# Substitutions in a minibinder against a GCN5-related N-acetyltransferase

The target is a GCN5-related N-acetyltransferase from Paracoccaceae.

Target sequence: MSLLDDPREDHLRQSWRDLVERRMPRFAVKRAWPVADANDLARILLDVAAQRPWANETRRPAGIDAPNAVLEDAIALGEAVLEGSADFVALNRVSLQMRGKLRQSA

Starting binder sequence: MKPSLSEQVYRLLKDLPEDAREDIKEEIRKMAREAPMENLKRFLEAAEKFVDNPSSPERERKMLRELSKLEEVNKLIFKQRIERRLREQ

Co-folded model of the target and the binder:
């Protein structure tokens, strides 16, 4: 029996899409985050969940083909941000640091 | 009142079942090989040693010291990965 036939597997990708394309962007606007685009949010979450720079793949949304374990972790991070138990600024910092993009200036 | 992520990580590692220790040490070693940052790598190395001998006060103190230096999101990812590995055991 394929995992792709499991309703929870389909729900996982639906949850991912809803999180990065709708729920987090609305939060980003309300909180005036430096990024609000679904692709940026997805890559930040995937970088931290995978603990490495996530490869450029599909355009919408990044990670839709990721292993289930990576998506579970990325969703849990996004949920933690939405409930206030994780700091989006910290997620962004860790992501930029992995990619060698962290600058010392403001 | 929910305990801090540091407290949660500590309890998770301290209370590991005996038969899970080797699997968890292997997972921690894998994370350390892939760690993108020095402070995370130092924590993971200390955590492996603590899991190997959780009765050692020295290993406990060193692990807790390195844990206190981590970004909260890295504590959360560590906890999630360990919990997943335990579920799959």
């Amino acid at each position: 029996m394929s995992l792709l036939d499991d309703p929870r597997e389909d729900h996982l990708r639906q949850s991912w899409r809803d999180l990065v394309e709708r729920r987090m962007p609305r939060f980003a606007v309300k909180r005036a985050w430096p990024v609000a685009d679904a692709n940026d949010l997805a890559r930040i979450l995937l970088d931290v969940a995978a603990q490495r720079p996530w490869a450029n793949e599909t355009r919408r949304p990044a990670g839709i083909d990721a292993p289930n374990a990576v998506l579970e972790d990325a969703i849990a991070l996004g949920e933690a941000v939405l409930e206030g138990s994780a700091d989006f600024v910290a997620l962004n910092r860790v992501s930029l640091q992995m990619r060698g993009k962290l600058r010392q200036s403001a | 009142m929910k305990p801090s992520l540091s407290e949660q990580v500590y309890r998770l590692l301290k209370d590991l079942p005996e038969d899970a220790r080797e699997d968890i040490k292997e997972e921690i070693r894998k994370m350390a090989r892939e760690a993108p940052m020095e402070n995370l790598k130092r924590f993971l190395e200390a955590a492996e040693k603590f899991v190997d001998n959780p009765s050692s006060p020295e290993r406990e103190r060193k692990m807790l010291r390195e844990l206190s230096k981590l970004e909260e999101v890295n504590k959360l990812i560590f906890k999630q990965r360990i919990e997943r590995r335990l579920r799959e055991q």

All structures and effects on binding described here are computed predictions rather than measurements.

## Helix 5 and the binder's interface loops

With Glu71Val, the binder's predicted hold on the target loosens sharply. In the starting design, which is the incumbent, this loop glutamate forms a salt bridge with target Arg93 and rests against Val94. Valine removes the charge and adds a branched, nonpolar group. The variant cannot be placed reliably on the target, so its contacts are unknown.

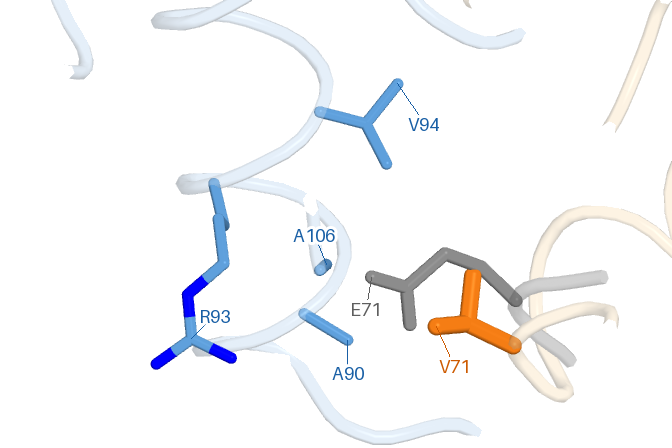
Glu71Val, with the old side chain in gray, the new one in orange and target Ala90, Arg93, Val94 and Ala106 in blue. These views use one predicted model apiece and draw its polar contacts as dashes; a bond that most other predictions lack is treated as absent in the text.

When introduced into this binder, Val73Ile impairs predicted binding. Val73, on helix 5, sits against a hydrophobic patch formed by target Val48, Ala90, Leu91 and Val94. Isoleucine is also nonpolar, yet the modelled complex becomes uncertain, which suggests little room for the extra carbon.

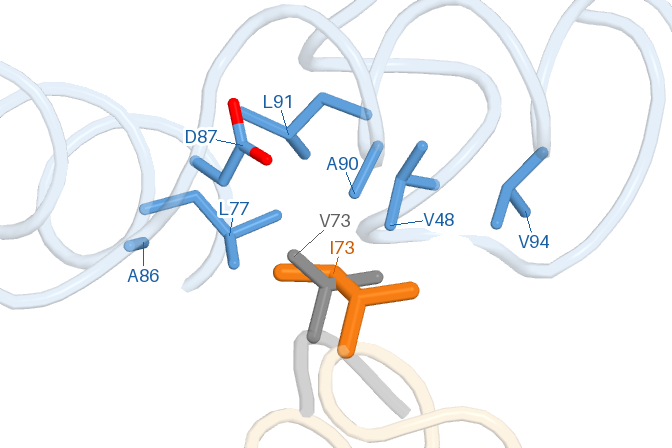
Val73Ile, with target residues including Val48, Ala90, Leu91 and Val94.

The Arg84Trp variant is predicted to bind far less strongly than the incumbent. Arg84, further along helix 5, forms salt bridges with target Glu72 and Asp73, and both touches Ala69 and hydrogen-bonds to its backbone. Tryptophan offers these acidic residues no positive charge, and no dependable binding geometry emerges.

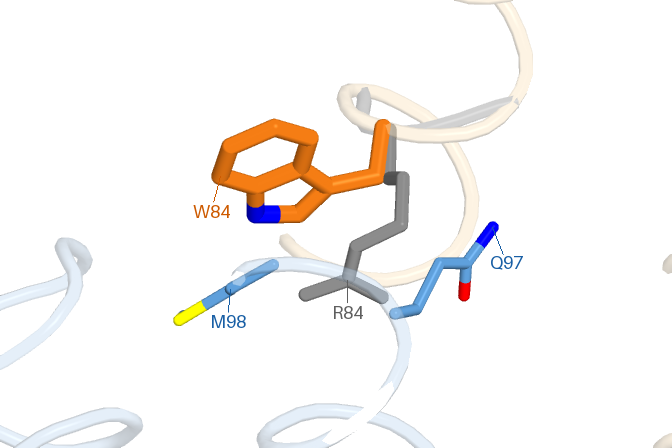
Arg84Trp, with the old binder overlaid on the new pose and target Gln97 and Met98 drawn.

For the binder carrying Glu71Asp, the computed association is about on par with the incumbent, which is retained. The shorter aspartate loses the salt bridge to target Arg93 and only grazes Val94. Hydrogen bonds from binder Asn74, Arg81 and Arg84 to target Gln51, Ala50 and Ala69, respectively, also disappear. Set beside valine, this suggests that acidic or polar character matters more here than the salt bridge itself.

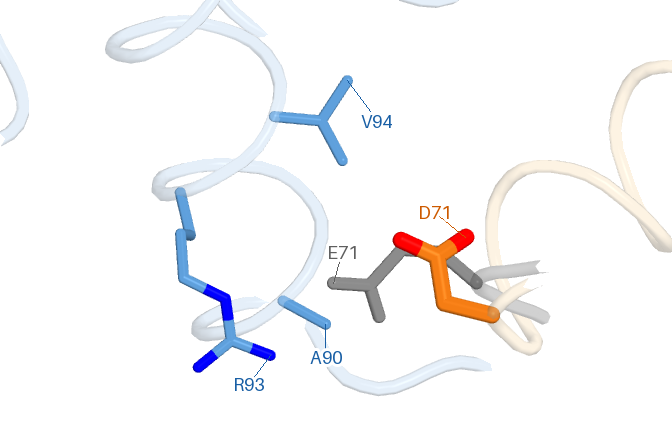
Glu71Asp, with target Ala90, Arg93 and Val94.

With Val73Glu, the modelled grip on the target weakens greatly. The substitution puts a carboxylate where valine meets target Val48, Ala90, Leu91 and Val94, and the binder's placement becomes unreliable. The cost of burying a charge among nonpolar side chains is a likely cause, perhaps together with the added length.

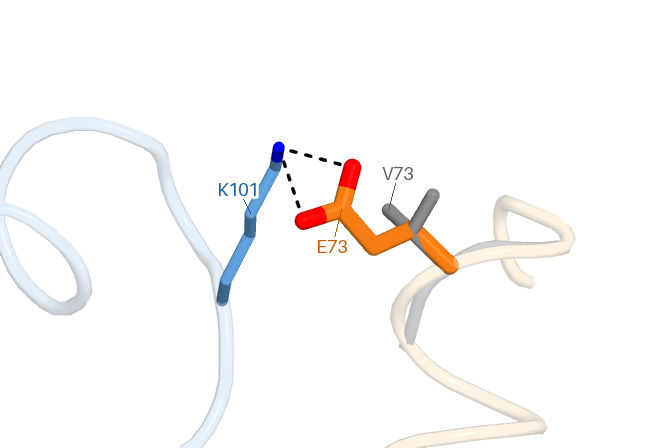
Val73Glu, with the old binder overlaid on the new pose and target Lys101 drawn.

Introducing Pro36Leu severely impairs predicted binding. The loop proline lies against target Gln51 and Met98, whereas the leucine variant yields no trustworthy complex. Proline restricts the backbone, so it may hold this loop in a shape that the larger, more flexible leucine does not maintain.

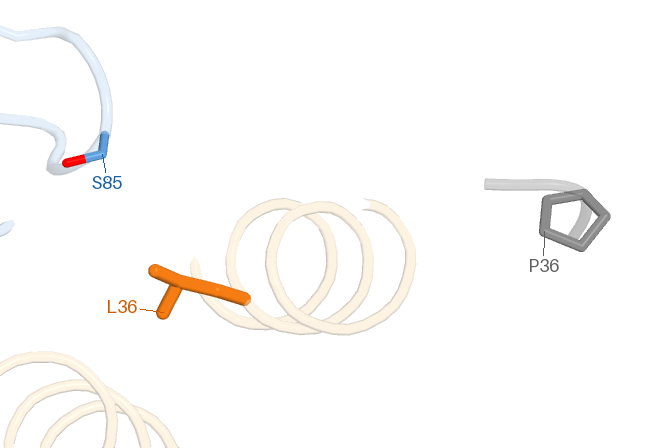
Pro36Leu, with the old binder overlaid on the new pose and target Ser85 drawn.

The Arg81Tyr variant is expected to bind much more weakly than the incumbent. From helix 5, Arg81 donates hydrogen bonds to the backbone of target Ala49 and Ala50. A rigid aromatic ring may fit poorly in its place, but the model is too uncertain to show what tyrosine touches.

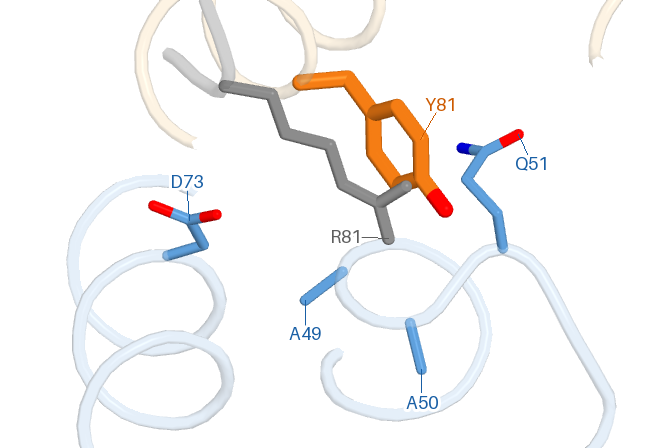
Arg81Tyr, with target Ala49, Ala50, Gln51 and Asp73.

For the binder carrying Met37Gln, predicted association roughly matches the incumbent, and the substitution is not kept. The loop methionine only brushes target Val94 and Gln97, and glutamine makes similarly marginal contact with Gln97. Binder Arg84 gains contact with target Asp73, while binder Asn74 loses its hydrogen bond to Gln51. Binder Glu71 also parts from target Arg93 and Val94, again suggesting that its salt bridge is dispensable.

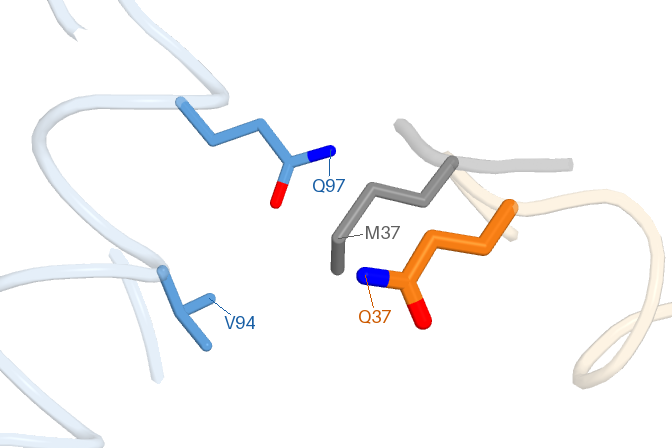
Met37Gln, with target Val94 and Gln97.

## The helix 5 face along target Val48–Gln51 and Ala69–Leu77

With Arg81Leu, the predicted hold on the target becomes far looser. The leucine side chain cannot replace arginine's hydrogen bonds to the backbone of target Ala49 and Ala50, and the variant has no well-defined position on the target.

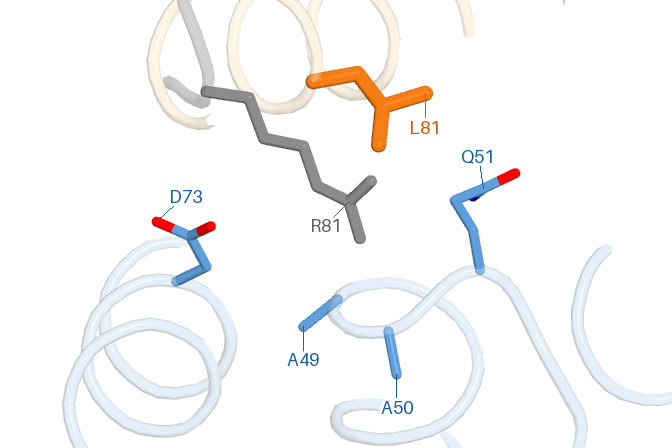
Arg81Leu, with target Ala49, Ala50, Gln51 and Asp73.

At the same position, Arg81Val has essentially no effect on predicted binding, and the incumbent stands. Valine also gives up the backbone hydrogen bonds and only skims target Asp73. Binder Arg84 gains packing against Asp73 but loses its Glu72 salt bridge and Ala69 hydrogen bond. Loss of the Arg81 hydrogen bonds therefore cannot alone account for the tyrosine and leucine results, and the contacts do not explain why valine is tolerated.

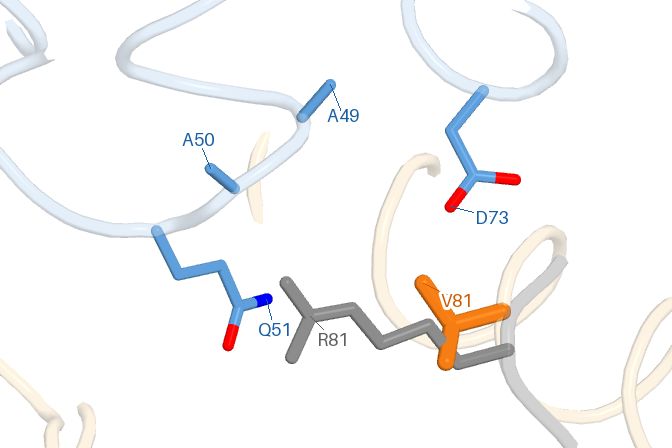
Arg81Val, with target Ala49, Ala50, Gln51 and Asp73.

The Ile77Ala variant is predicted to bind far more strongly than the incumbent and replaces it. On helix 5, isoleucine contacts target Val48, Ala49, Gln51 and Leu77, and alanine keeps all but Ala49. Elsewhere, binder Glu34 gains packing and a salt bridge with target Arg52, and binder Met31 reaches Gln51. In exchange, binder Pro36 loses its contact with Gln51, and binder Asn74 and Arg81 lose hydrogen bonds to Gln51 and Ala49, respectively. The smaller side chain plausibly lets the binder settle into a better overall fit.

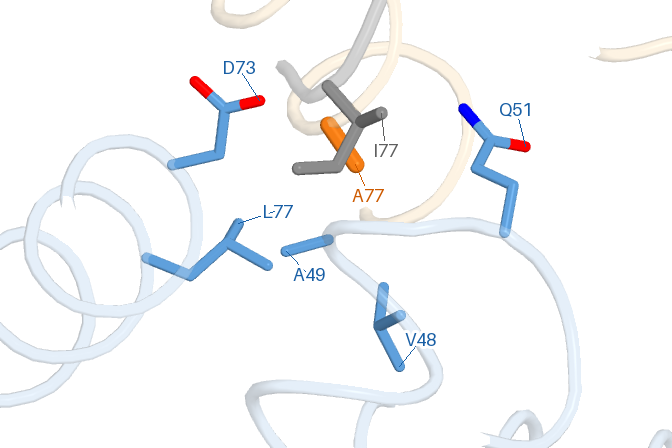
Ile77Ala, with target Val48, Ala49, Gln51, Asp73 and Leu77.

For the binder carrying Ala77Thr, computed association is strongly disfavored relative to the new incumbent. Threonine touches target Val48 and Ala49 but lacks alanine's contacts with Gln51 and Leu77. Binder Pro36 takes over from Met31 at target Gln51, and binder Arg81 loses its hydrogen bond to Ala50. Even a modest branched side chain appears too bulky here, and the hydroxyl may suit the largely nonpolar surroundings poorly.

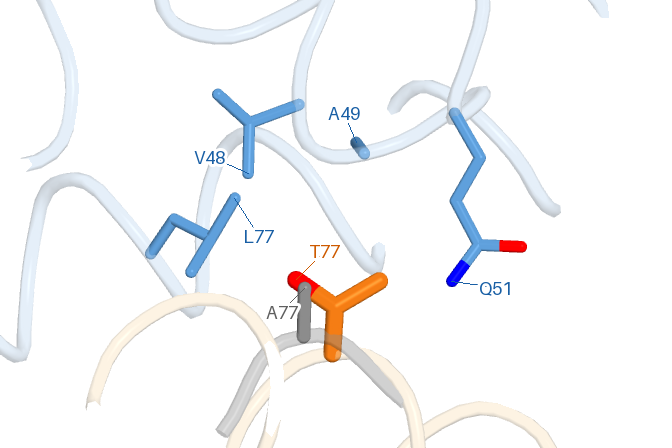
Ala77Thr, with target Val48, Ala49, Gln51 and Leu77.

With Arg84Trp, now on the Ala77 background, the predicted hold again loosens greatly. Tryptophan lies against target Ala69 and Glu72 and hydrogen-bonds to Glu72, but the Asp73 salt bridge and the Ala69 backbone bond are gone. Binder Ala77 and Arg81 also lose contacts with target Leu77 and Ala50, respectively. Although binder Glu88 no longer sits close to the like-charged Glu72, both tryptophan variants point to a need for positive charge at position 84.

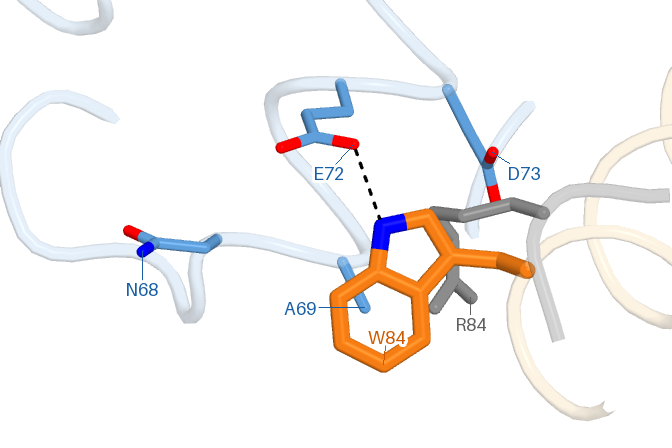
Arg84Trp, with target Asn68, Ala69, Glu72 and Asp73.

When introduced into the incumbent, Arg81His greatly impairs modelled binding. Histidine trades arginine's hydrogen bond to the backbone of target Ala50 for one to Asp73. Like tyrosine and leucine, and unlike arginine or valine, it branches at the gamma carbon. That shape may be awkward here, although the contacts do not establish this.

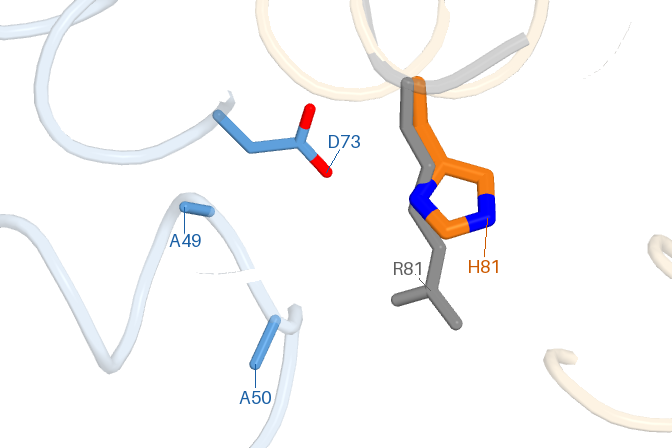
Arg81His, with target Ala49, Ala50 and Asp73.

The Leu76Asp variant is computed to bind far less strongly than the incumbent. Binder Leu76, on helix 5, makes a hydrophobic contact with target Leu77. Aspartate leaves no credible bound arrangement, probably because a short, charged side chain cannot stand in for that nonpolar surface.

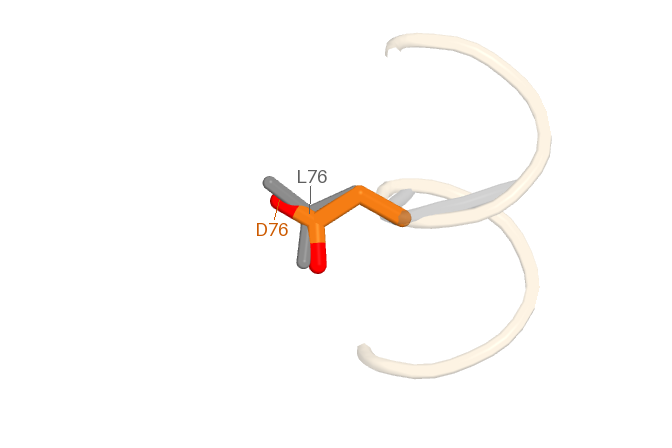
Leu76Asp, with the old binder overlaid on the new pose and no target residue near enough to draw.

## Helix 2, its adjoining loop and the neighboring part of helix 5

For the binder carrying Met37Leu, predicted association is favored over the incumbent, and Leu37 is carried forward with Ala77. On this background methionine contacts target Gln97 and Met98; leucine keeps both and adds Gln104. The backbones of binder Pro36 and Glu38 also gain hydrogen bonds to Gln104, while binder Met31 and Val73 lose touch with target Gln51 and Val94, respectively. Leucine may help by seating the loop against Gln104.

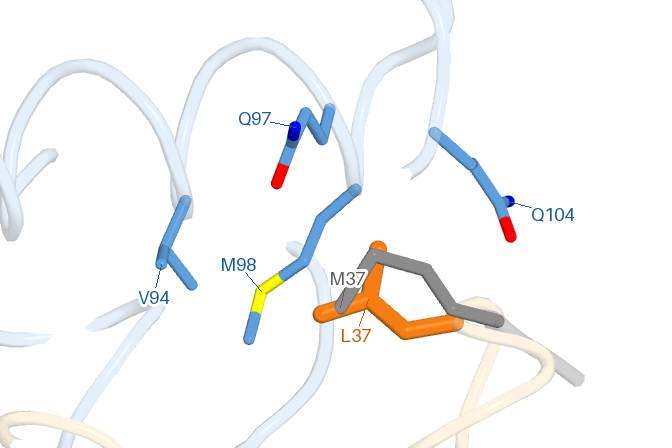
Met37Leu, with target Val94, Gln97, Met98 and Gln104.

With Ala77Ile, which restores the starting residue, the predicted hold slackens greatly. Isoleucine adds target Ala49 and Gln51 to alanine's contacts with Val48 and Leu77. Among the accompanying shifts, binder Glu34 loses its packing against target Arg52, and binder Val73 moves from Ala90 to Val48. More local contact thus seems to come at the expense of the wider fit.

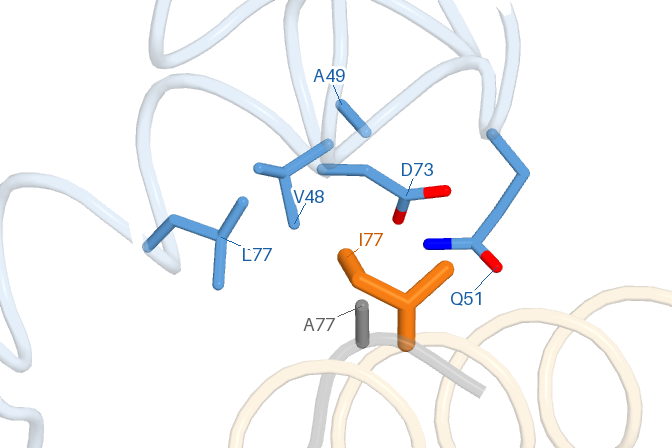
Ala77Ile, with target Val48, Ala49, Gln51, Asp73 and Leu77.

Introducing Glu34His on helix 2 impairs predicted binding. Histidine still rests against target Arg52 but loses glutamate's salt bridge, and the contacts of binder Pro36, Leu37 and Glu38 with target Gln104 vanish as well. The charge pair may help anchor the adjoining loop.

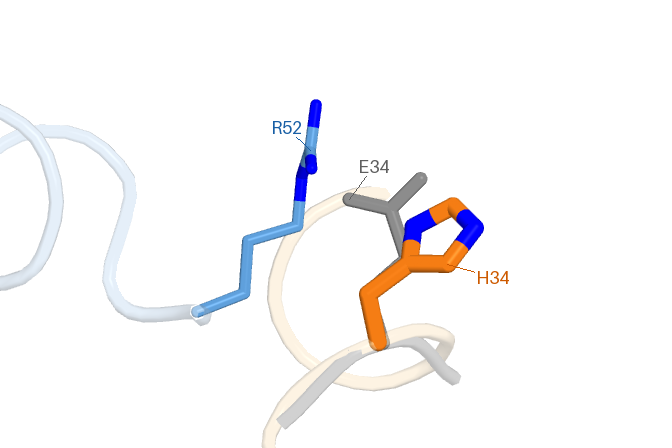
Glu34His, with target Arg52.

## The interface as a whole

The best design of the series carries Ile77Ala+Met37Leu and is predicted to bind far more strongly than the starting binder, with a confidently modelled interface.

Final binder sequence: MKPSLSEQVYRLLKDLPEDAREDIKEEIRKMAREAPLENLKRFLEAAEKFVDNPSSPERERKMLRELSKLEEVNKLAFKQRIERRLREQ

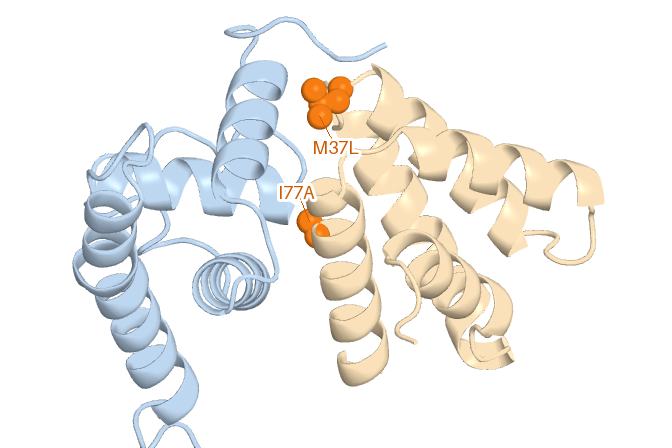
The final complex, with the target in pale blue, the binder in pale orange and the Ile77Ala+Met37Leu side chains as orange spheres.

Against this target, the predictions favor a helix 5 with a closely sized nonpolar face: valine at 73 against target Ala90 and Leu91, leucine at 76 against target Leu77, and a small alanine at 77 against target Val48 and Leu77. Around that face they favor complementary charges, with binder Arg84 at target Asp73 and binder Glu34 at target Arg52. Either acidic residue serves at position 71. In the loop after helix 2, they favor proline at 36 and leucine at 37, both next to target Met98 and Gln104.

The predictions disfavor threonine or isoleucine at binder position 77, extra bulk at 73, negative charge at 73 or 76, valine at 71, leucine at 36, and aromatic replacements for the charges at 34 and 84. At position 81 they support arginine, tolerate valine on the starting background, and weigh heavily against tyrosine, leucine and histidine.